# A minibinder against Spirochaetota rubrerythrin

The site on this rubrerythrin from Spirochaetota posed a problem of mixed chemistry: its helices displayed greasy side chains among acidic and basic ones. A binder had to cover the hydrocarbon without stranding the neighboring charges away from water.

Target sequence: MDFIDVAILMEIEGENFYRDLILKTSNAGLKSILTMLADDEVKHRILFEKMKKSEKIEITISQTGIKAIEIFKEENKNDFIKSINQIQVYESVLKLEKESIDLYTAEVNKANNATQKEVIISIINEEKKHYELIEYIIDLVSKPQRWVEHAEFTIKEEY

Starting 74-residue helical minibinder: MNKEELKELLKEIRKEVKKRFGDEKYYIAMILKGFILRYYEEIKKGKIPDIEEILEKLFKEYEEEYKKEKEEEQ

Computed backbone of the complex, before any changes:
């Protein structure tokens, strides 16, 4: 079984996971973020399917990160944080996203042509943005609801 | 392992996960993705992993999350 066949199956399970998480989430903003993550996994599956069929591919840039930032700015933080009562599940997803990035990175150097390489790299870059978004969600839950001690983070980040 | 054999193995894993965690789809998808990632080289070589060993490892790994979800539902 080759890499592209396995990648398609991994993207299917990635979508399924986010769809399941949506069903267990009450906050509309978080539902929107999870929906965009699931839709990005569908986009990646379709890209791999087109690579397998040697079809023409147009690479588009996901807007998930930009739209998630707008959702975070407008959301009631207390309601958003309370809707994340399964933090260990998000931590497990973060680990699986990192493992997926590492697998795709190892395989990109084996790609048959420059076009396939470019597509796989675009998928890796989007998966890295997904990792950062999930990491940010985890950080929100790990902080006090009133994050008035911003200096504590500033000291750590400055170094 | 060929593509159809892997699909059948994934169906069997899904069945066993449902028996242990109930109808909790997010655990199923996490376990299936984790299996594919951790057994990637064996899958490419066509080797058939021991499904009972796989389930035991995966069940132990996710047992803590499952307990918390059952408590929240009650």
């Amino acid at each position: 079984m080759d890499f592209i066949d396995v990648a398609i199956l991994m993207e299917i399970e990635g979508e399924n996971f986010y769809r399941d998480l949506i069903l267990k989430t009450s906050n509309a903003g978080l539902k929107s973020i999870l929906t965009m993550l699931a839709d990005d996994e569908v986009k990646h599956r379709i890209l791999f399917e087109k690579m397998k069929k040697s079809e023409k591919i147009e690479i588009t840039i996901s807007q998930t990160g930009i739209k998630a930032i707008e959702i975070f700015k407008e959301e009631n933080k207390n309601d958003f944080i309370k809707s994340i009562n399964q933090i260990q599940v998000y931590e497990s997803v973060l680990k699986l996203e990192k493992e997926s990035i590492d697998l795709y990175t190892a395989e990109v150097n084996k790609a048959n042509n420059a076009t396939q390489k470019e597509v796989i790299i675009s998928i890796i870059n989007e998966e890295k943005k997904h990792y950062e978004l999930i990491e940010y969600i985890i950080d929100l839950v790990s902080k006090p609801q009133r994050w008035v001690e911003h200096a504590e983070f500033t000291i750590k980040e400055e170094y | 392992m060929n593509k159809e054999e892997l699909k059948e193995l994934l169906k069997e894993i899904r069945k066993e996960v449902k028996k242990r965690f109930g109808d909790e789809k997010y655990y199923i998808a996490m376990i299936l993705k984790g299996f594919i990632l951790r057994y990637y080289e064996e899958i490419k070589k066509g080797k058939i992993p021991d499904i009972e060993e796989i389930l035991e490892k995966l069940f132990k790994e996710y047992e803590e999350e499952y307990k918390k979800e059952k408590e929240e539902e009650q």

All structures and binding effects described here were computed, and none was measured. Each mutant was made from, and compared with, the best design so far, called the template.

## p.Lys25Pro

The p.Lys25Pro mutant ranked better and became the template. Proline, at the start of binder helix 2, lay against target Asp20 as lysine had, while binder Glu65 gained a hydrogen bond to the backbone of target Val89. Proline suits a helix's first turn and may have steadied this one.

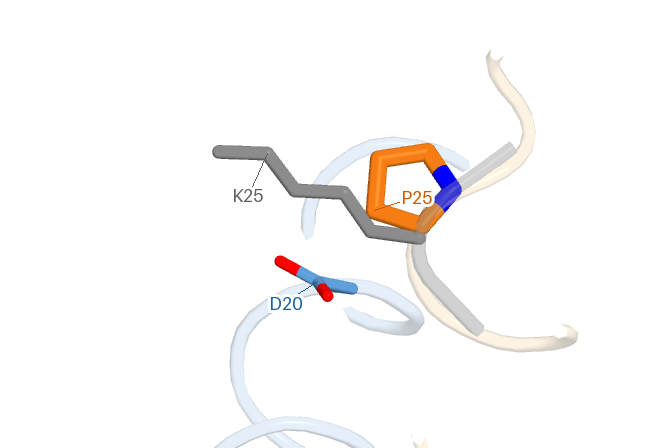
The p.Lys25Pro site beside target Asp20, with the old side chain gray, the new one orange and target residues blue. Dashes in these pictures mark polar contacts in a single prediction; the text counts only contacts that most of the models share.

## p.Ala29Gly

Next, p.Ala29Gly was predicted to be deleterious. Alanine in helix 2 had rested on target Asn16 and Phe17, whereas glycine only grazed Glu13 and Phe17. Removing the methyl probably cost both packing and helix stability.

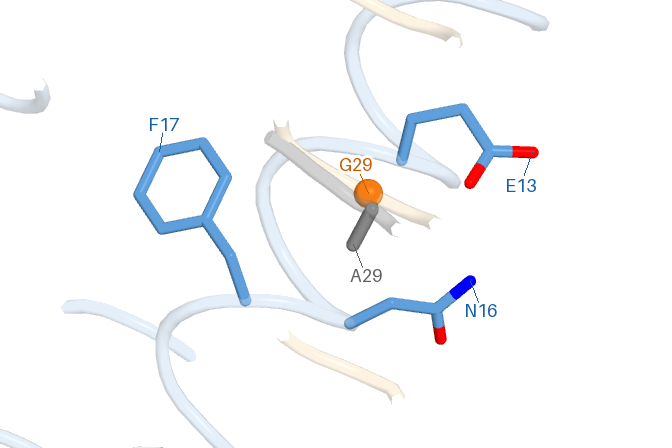
Binder p.Ala29Gly with target Glu13, Asn16 and Phe17.

## p.Tyr27Lys

Further back along helix 2, p.Tyr27Lys ranked worse. Tyrosine had covered target Val89, but lysine scarcely reached that residue or Gln86. A flexible, charged chain was presumably a poorer partner for valine than a ring.

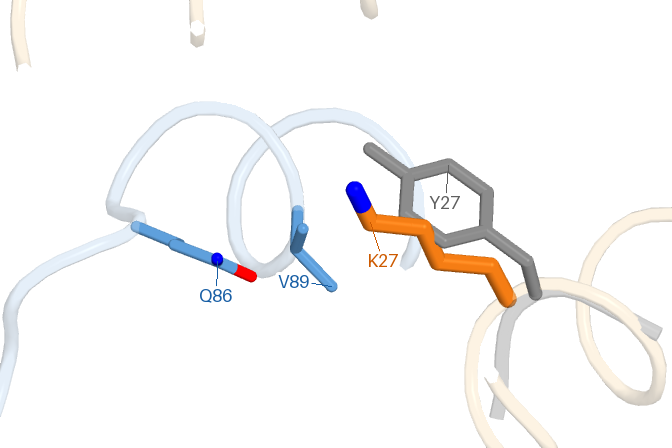
Binder p.Tyr27Lys near target Gln86 and Val89.

## p.Arg14Lys

Although it preserved the charge, p.Arg14Lys ranked far worse. Arginine in helix 1 had formed a salt bridge with target Glu13, while lysine found no stable partner. The longer reach and broad hydrogen-bonding edge of arginine likely mattered.

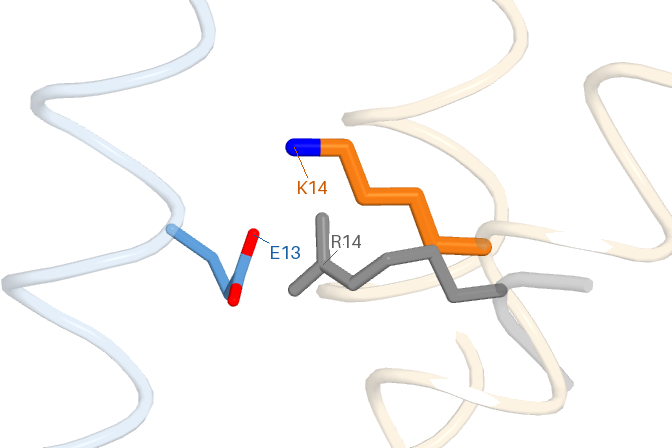
Binder p.Arg14Lys opposite target Glu13.

## p.Glu69Tyr

In helix 3, p.Glu69Tyr was predicted to be deleterious. Tyrosine still touched target Gln86 but lacked glutamate's hydrogen bond to it, and binder Glu65 lost its bond to the target's Val89 backbone. The ring apparently could not make up for these polar links.

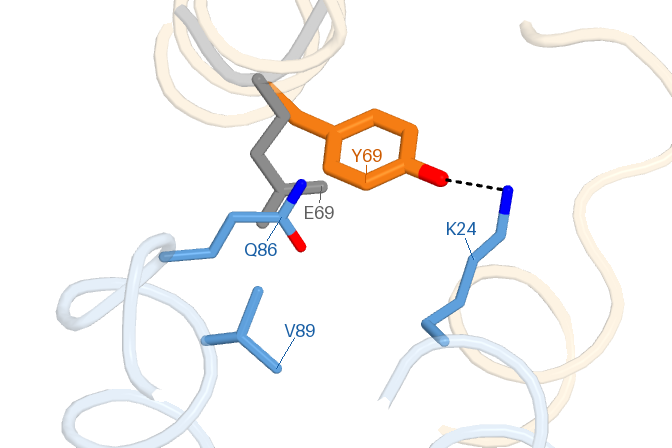
Binder p.Glu69Tyr among target Lys24, Gln86 and Val89.

## p.Lys33Phe

The p.Lys33Phe mutant ranked worse. Lysine, midway along helix 2, had merely brushed the target, whereas phenylalanine pressed against its Met10, Glu13, Gly14 and Leu96. The pose shifted, and binder Arg14 gained a salt bridge to target Asp20, but binder Tyr26 left target Phe17. The ring may have been too bulky to sit there without disturbing its neighbors.

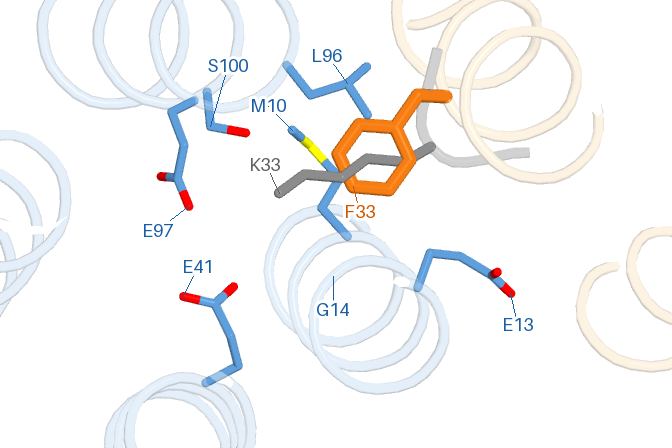
Binder p.Lys33Phe with target Met10, Glu13, Gly14 and Leu96.

## p.Lys33Thr

At the same position, p.Lys33Thr was predicted to be beneficial and joined Pro25 in the template. In place of lysine's glancing contacts, threonine nestled against target Met10, Glu13 and Leu96 and hydrogen-bonded to Glu99. Its methyl and hydroxyl plausibly matched this half-greasy, half-acidic patch. The pose shifted here too, bringing binder Lys7 onto target Leu9 and letting binder Arg14 pair with target Asp20.

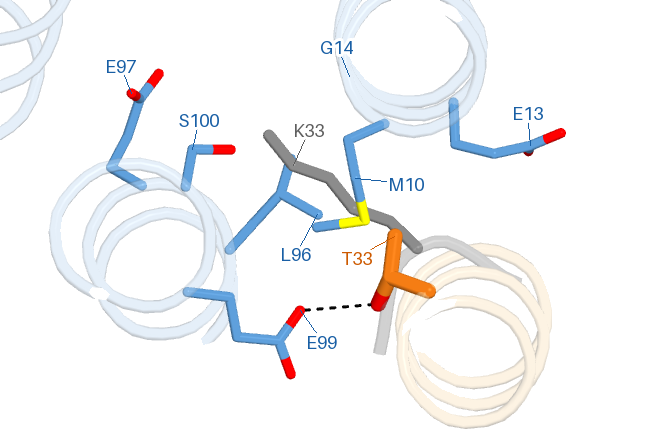
Binder p.Lys33Thr with target Met10, Glu13, Leu96 and Glu99.

## p.Asp23Gln

The loop mutation p.Asp23Gln ranked far worse. Aspartate had only skimmed target Lys24, so its contacts did not explain why the mutant could not be placed reliably on the target. Aspartate often caps helices and may have supported the start of helix 2.

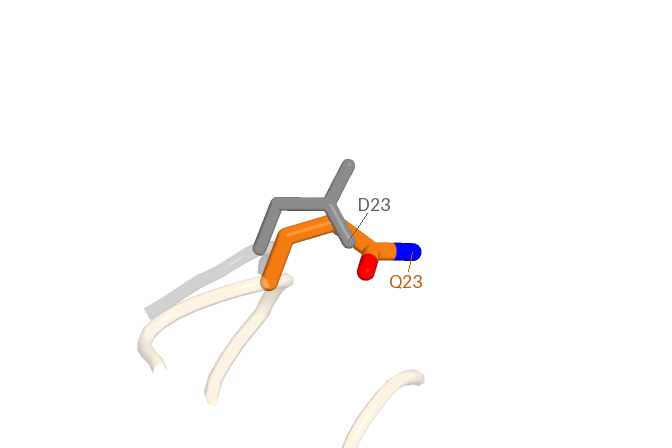
Binder p.Asp23Gln, with no target residue near enough to draw.

## p.Ala29Tyr

A strongly deleterious effect was predicted for p.Ala29Tyr. Alanine had touched target Phe17, and tyrosine extended to Glu13 and Leu96 as well. However, binder Arg14 lost target Asp20 and binder Pro25 lost target Leu21. Together with the glycine result, this suggested a space suited to about a methyl group.

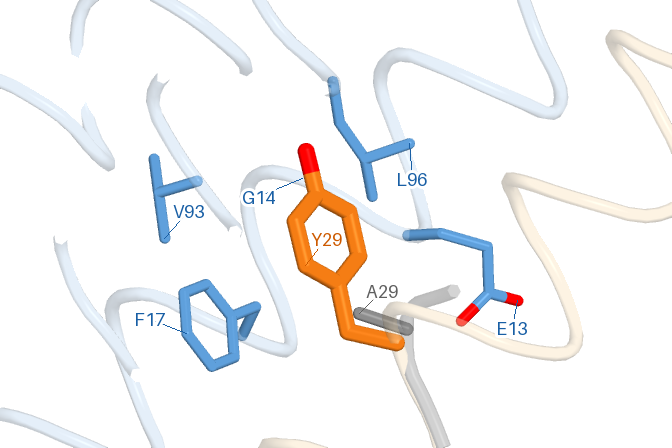
Binder p.Ala29Tyr against target Glu13, Phe17 and Leu96.

## p.Arg14Tyr

The p.Arg14Tyr mutant ranked far worse. Arginine had bridged target Glu13 and Asp20, and with tyrosine no dependable binding pose emerged. A neutral ring presumably left these carboxylates without a countercharge.

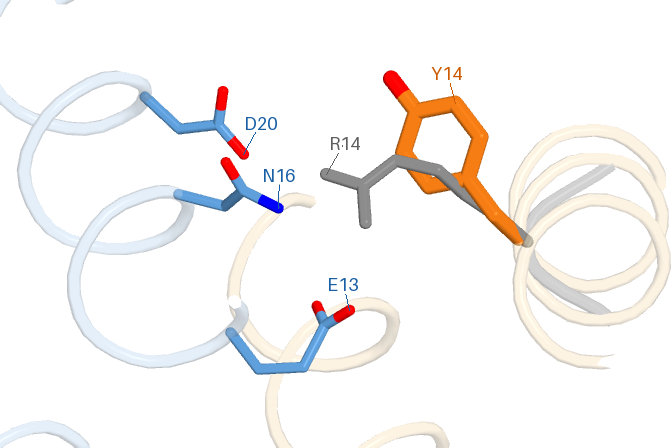
Binder p.Arg14Tyr, laid onto the template's pose, near target Glu13, Asn16 and Asp20.

## p.Thr33Ser

With p.Thr33Ser, the design ranked worse. Serine retained the hydrogen bond to target Glu99 and the contact with Met10, but gave up Glu13 and Leu96. This pointed to a contribution from threonine's methyl.

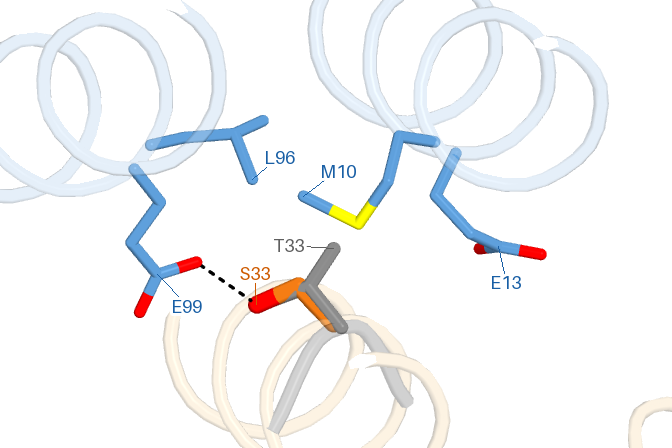
Binder p.Thr33Ser with target Met10, Glu13, Leu96 and Glu99.

## p.Arg14Lys in the Thr33 template

Repeated in the newer template, p.Arg14Lys was predicted to be strongly deleterious. Lysine held neither target Glu13 nor Asp20, and binder Lys7 came off target Leu9. Positive charge alone again seemed insufficient.

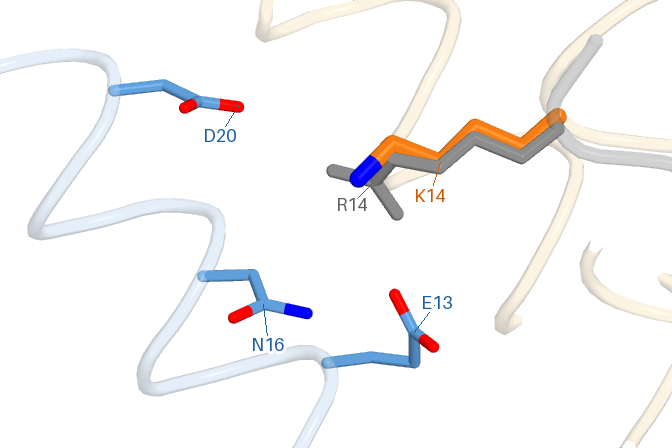
Binder p.Arg14Lys facing target Glu13, Asn16 and Asp20.

## p.Pro25Ile

The p.Pro25Ile mutant ranked far worse. Proline by now sat among target Phe17, Asp20, Leu21 and Lys24, and isoleucine yielded no trustworthy complex. Proline's compact shape and backbone restraint probably counted for more than hydrophobicity.

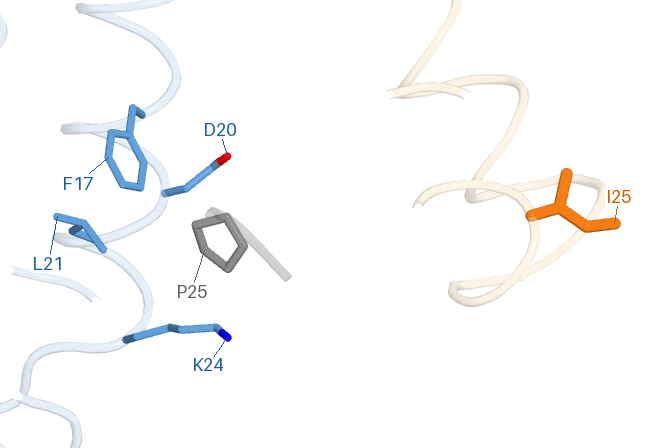
Binder p.Pro25Ile, laid onto the template's pose, with target Phe17, Asp20, Leu21 and Lys24.

## p.Tyr39Trp

Late in helix 2, p.Tyr39Trp was predicted to be about neutral and was not retained. Either ring leaned on target Met1, although binder Lys3 lost its packing on target Asp5 in the mutant. The larger ring seemingly added little at this edge.

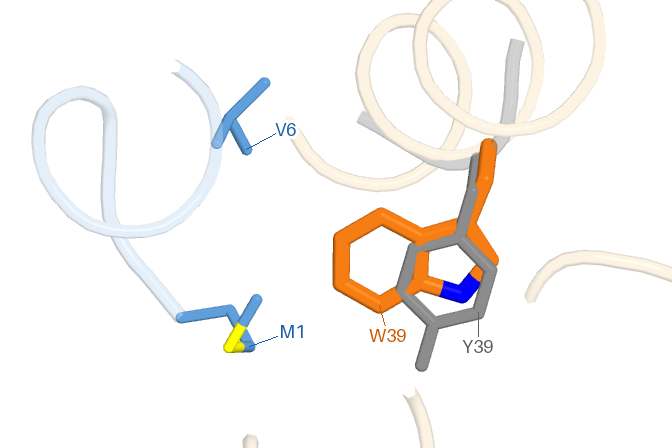
Binder p.Tyr39Trp near target Met1 and Val6.

## p.Thr33Asn

The p.Thr33Asn mutation ranked far worse. Of threonine's target partners, asparagine kept only Leu96, forfeiting Met10, Glu13 and the Glu99 hydrogen bond. Binder Ile36 also parted from target Met10. The amide was probably too polar and differently shaped for this patch.

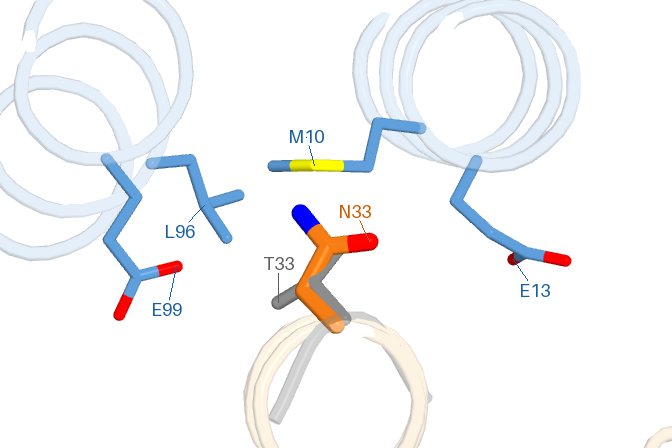
Binder p.Thr33Asn with target Met10, Glu13, Leu96 and Glu99.

## p.Tyr26Ile

For p.Tyr26Ile, the prediction was strongly deleterious. Tyrosine, early in helix 2, had rested on target Ser92, while isoleucine met Phe17, Asp20, Leu21 and Val89 in a shifted pose. Binder Arg14 lost target Asp20, and binder Lys7 lost target Leu9. The new local packing may have come at the expense of helix 1's fit.

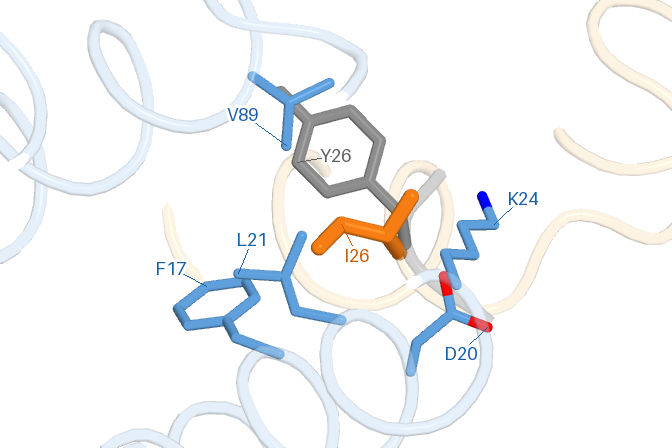
Binder p.Tyr26Ile, with the old binder laid onto the new pose, among target Phe17, Asp20, Leu21, Lys24 and Val89.

## p.Tyr40His

The p.Tyr40His mutant ranked far worse. Tyrosine, toward the end of helix 2, had spanned target Phe3, Val6, Leu103 and Glu107, hydrogen-bonding to the glutamate. Histidine reached only Val6, and the bridge from binder Arg14 to target Asp20 disappeared. The smaller, more polar ring likely could neither fill the patch nor reach the acid.

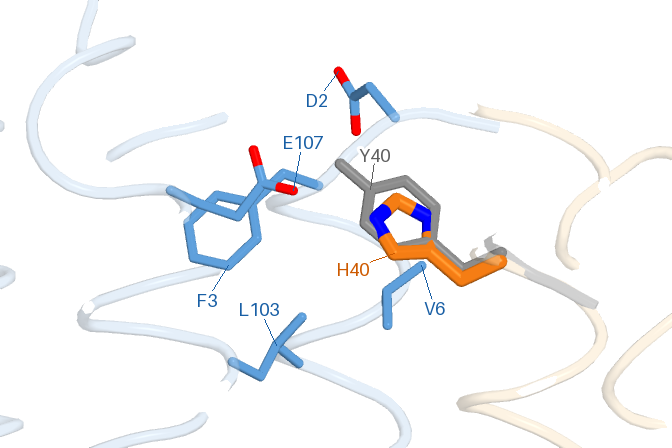
Binder p.Tyr40His with target Phe3, Val6, Leu103 and Glu107.

## The final design

The best design carried p.Lys25Pro and p.Lys33Thr. It ranked far better than the start, with a confidently predicted interface.

Final sequence: MNKEELKELLKEIRKEVKKRFGDEPYYIAMILTGFILRYYEEIKKGKIPDIEEILEKLFKEYEEEYKKEKEEEQ

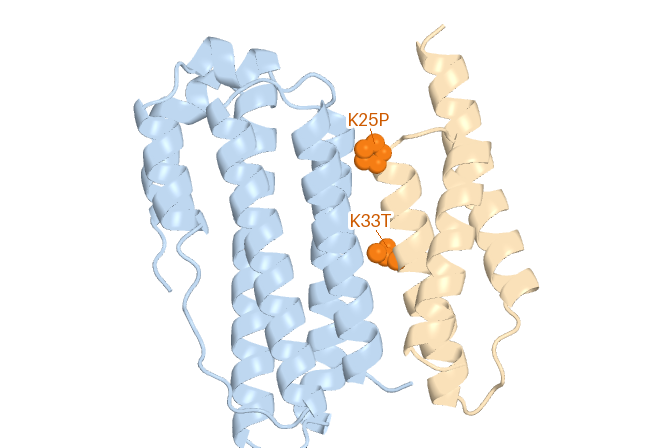
The final complex, with the target pale blue, the binder pale orange and the side chains that differ from the start as orange spheres.

## What this target wanted from a binder

The predictions favored a closely fitted helix 2: rigid proline at binder position 25, small alanine at 29 against target Phe17, and threonine at 33, offering a methyl toward target Leu96 and a hydroxyl to Glu99. Tyrosine was preferred at 26 and at 40, where it combined hydrophobic packing with a hydrogen bond to target Glu107. Binder Ile36 and Leu37, which were not varied, covered target Met10.

On helix 1, the predictions favored arginine at 14 to pair with target Glu13 and Asp20. They also favored keeping binder Asp23, Tyr27 and Glu69, while position 39 accepted either tyrosine or tryptophan.

They disfavored large rings at 29 and 33, trimming the methyl from either position, an amide at 33, isoleucine at 25 or 26, histidine at 40, and lysine or tyrosine at 14. Added local contact was no guarantee of a better prediction when it displaced the rest of the interface.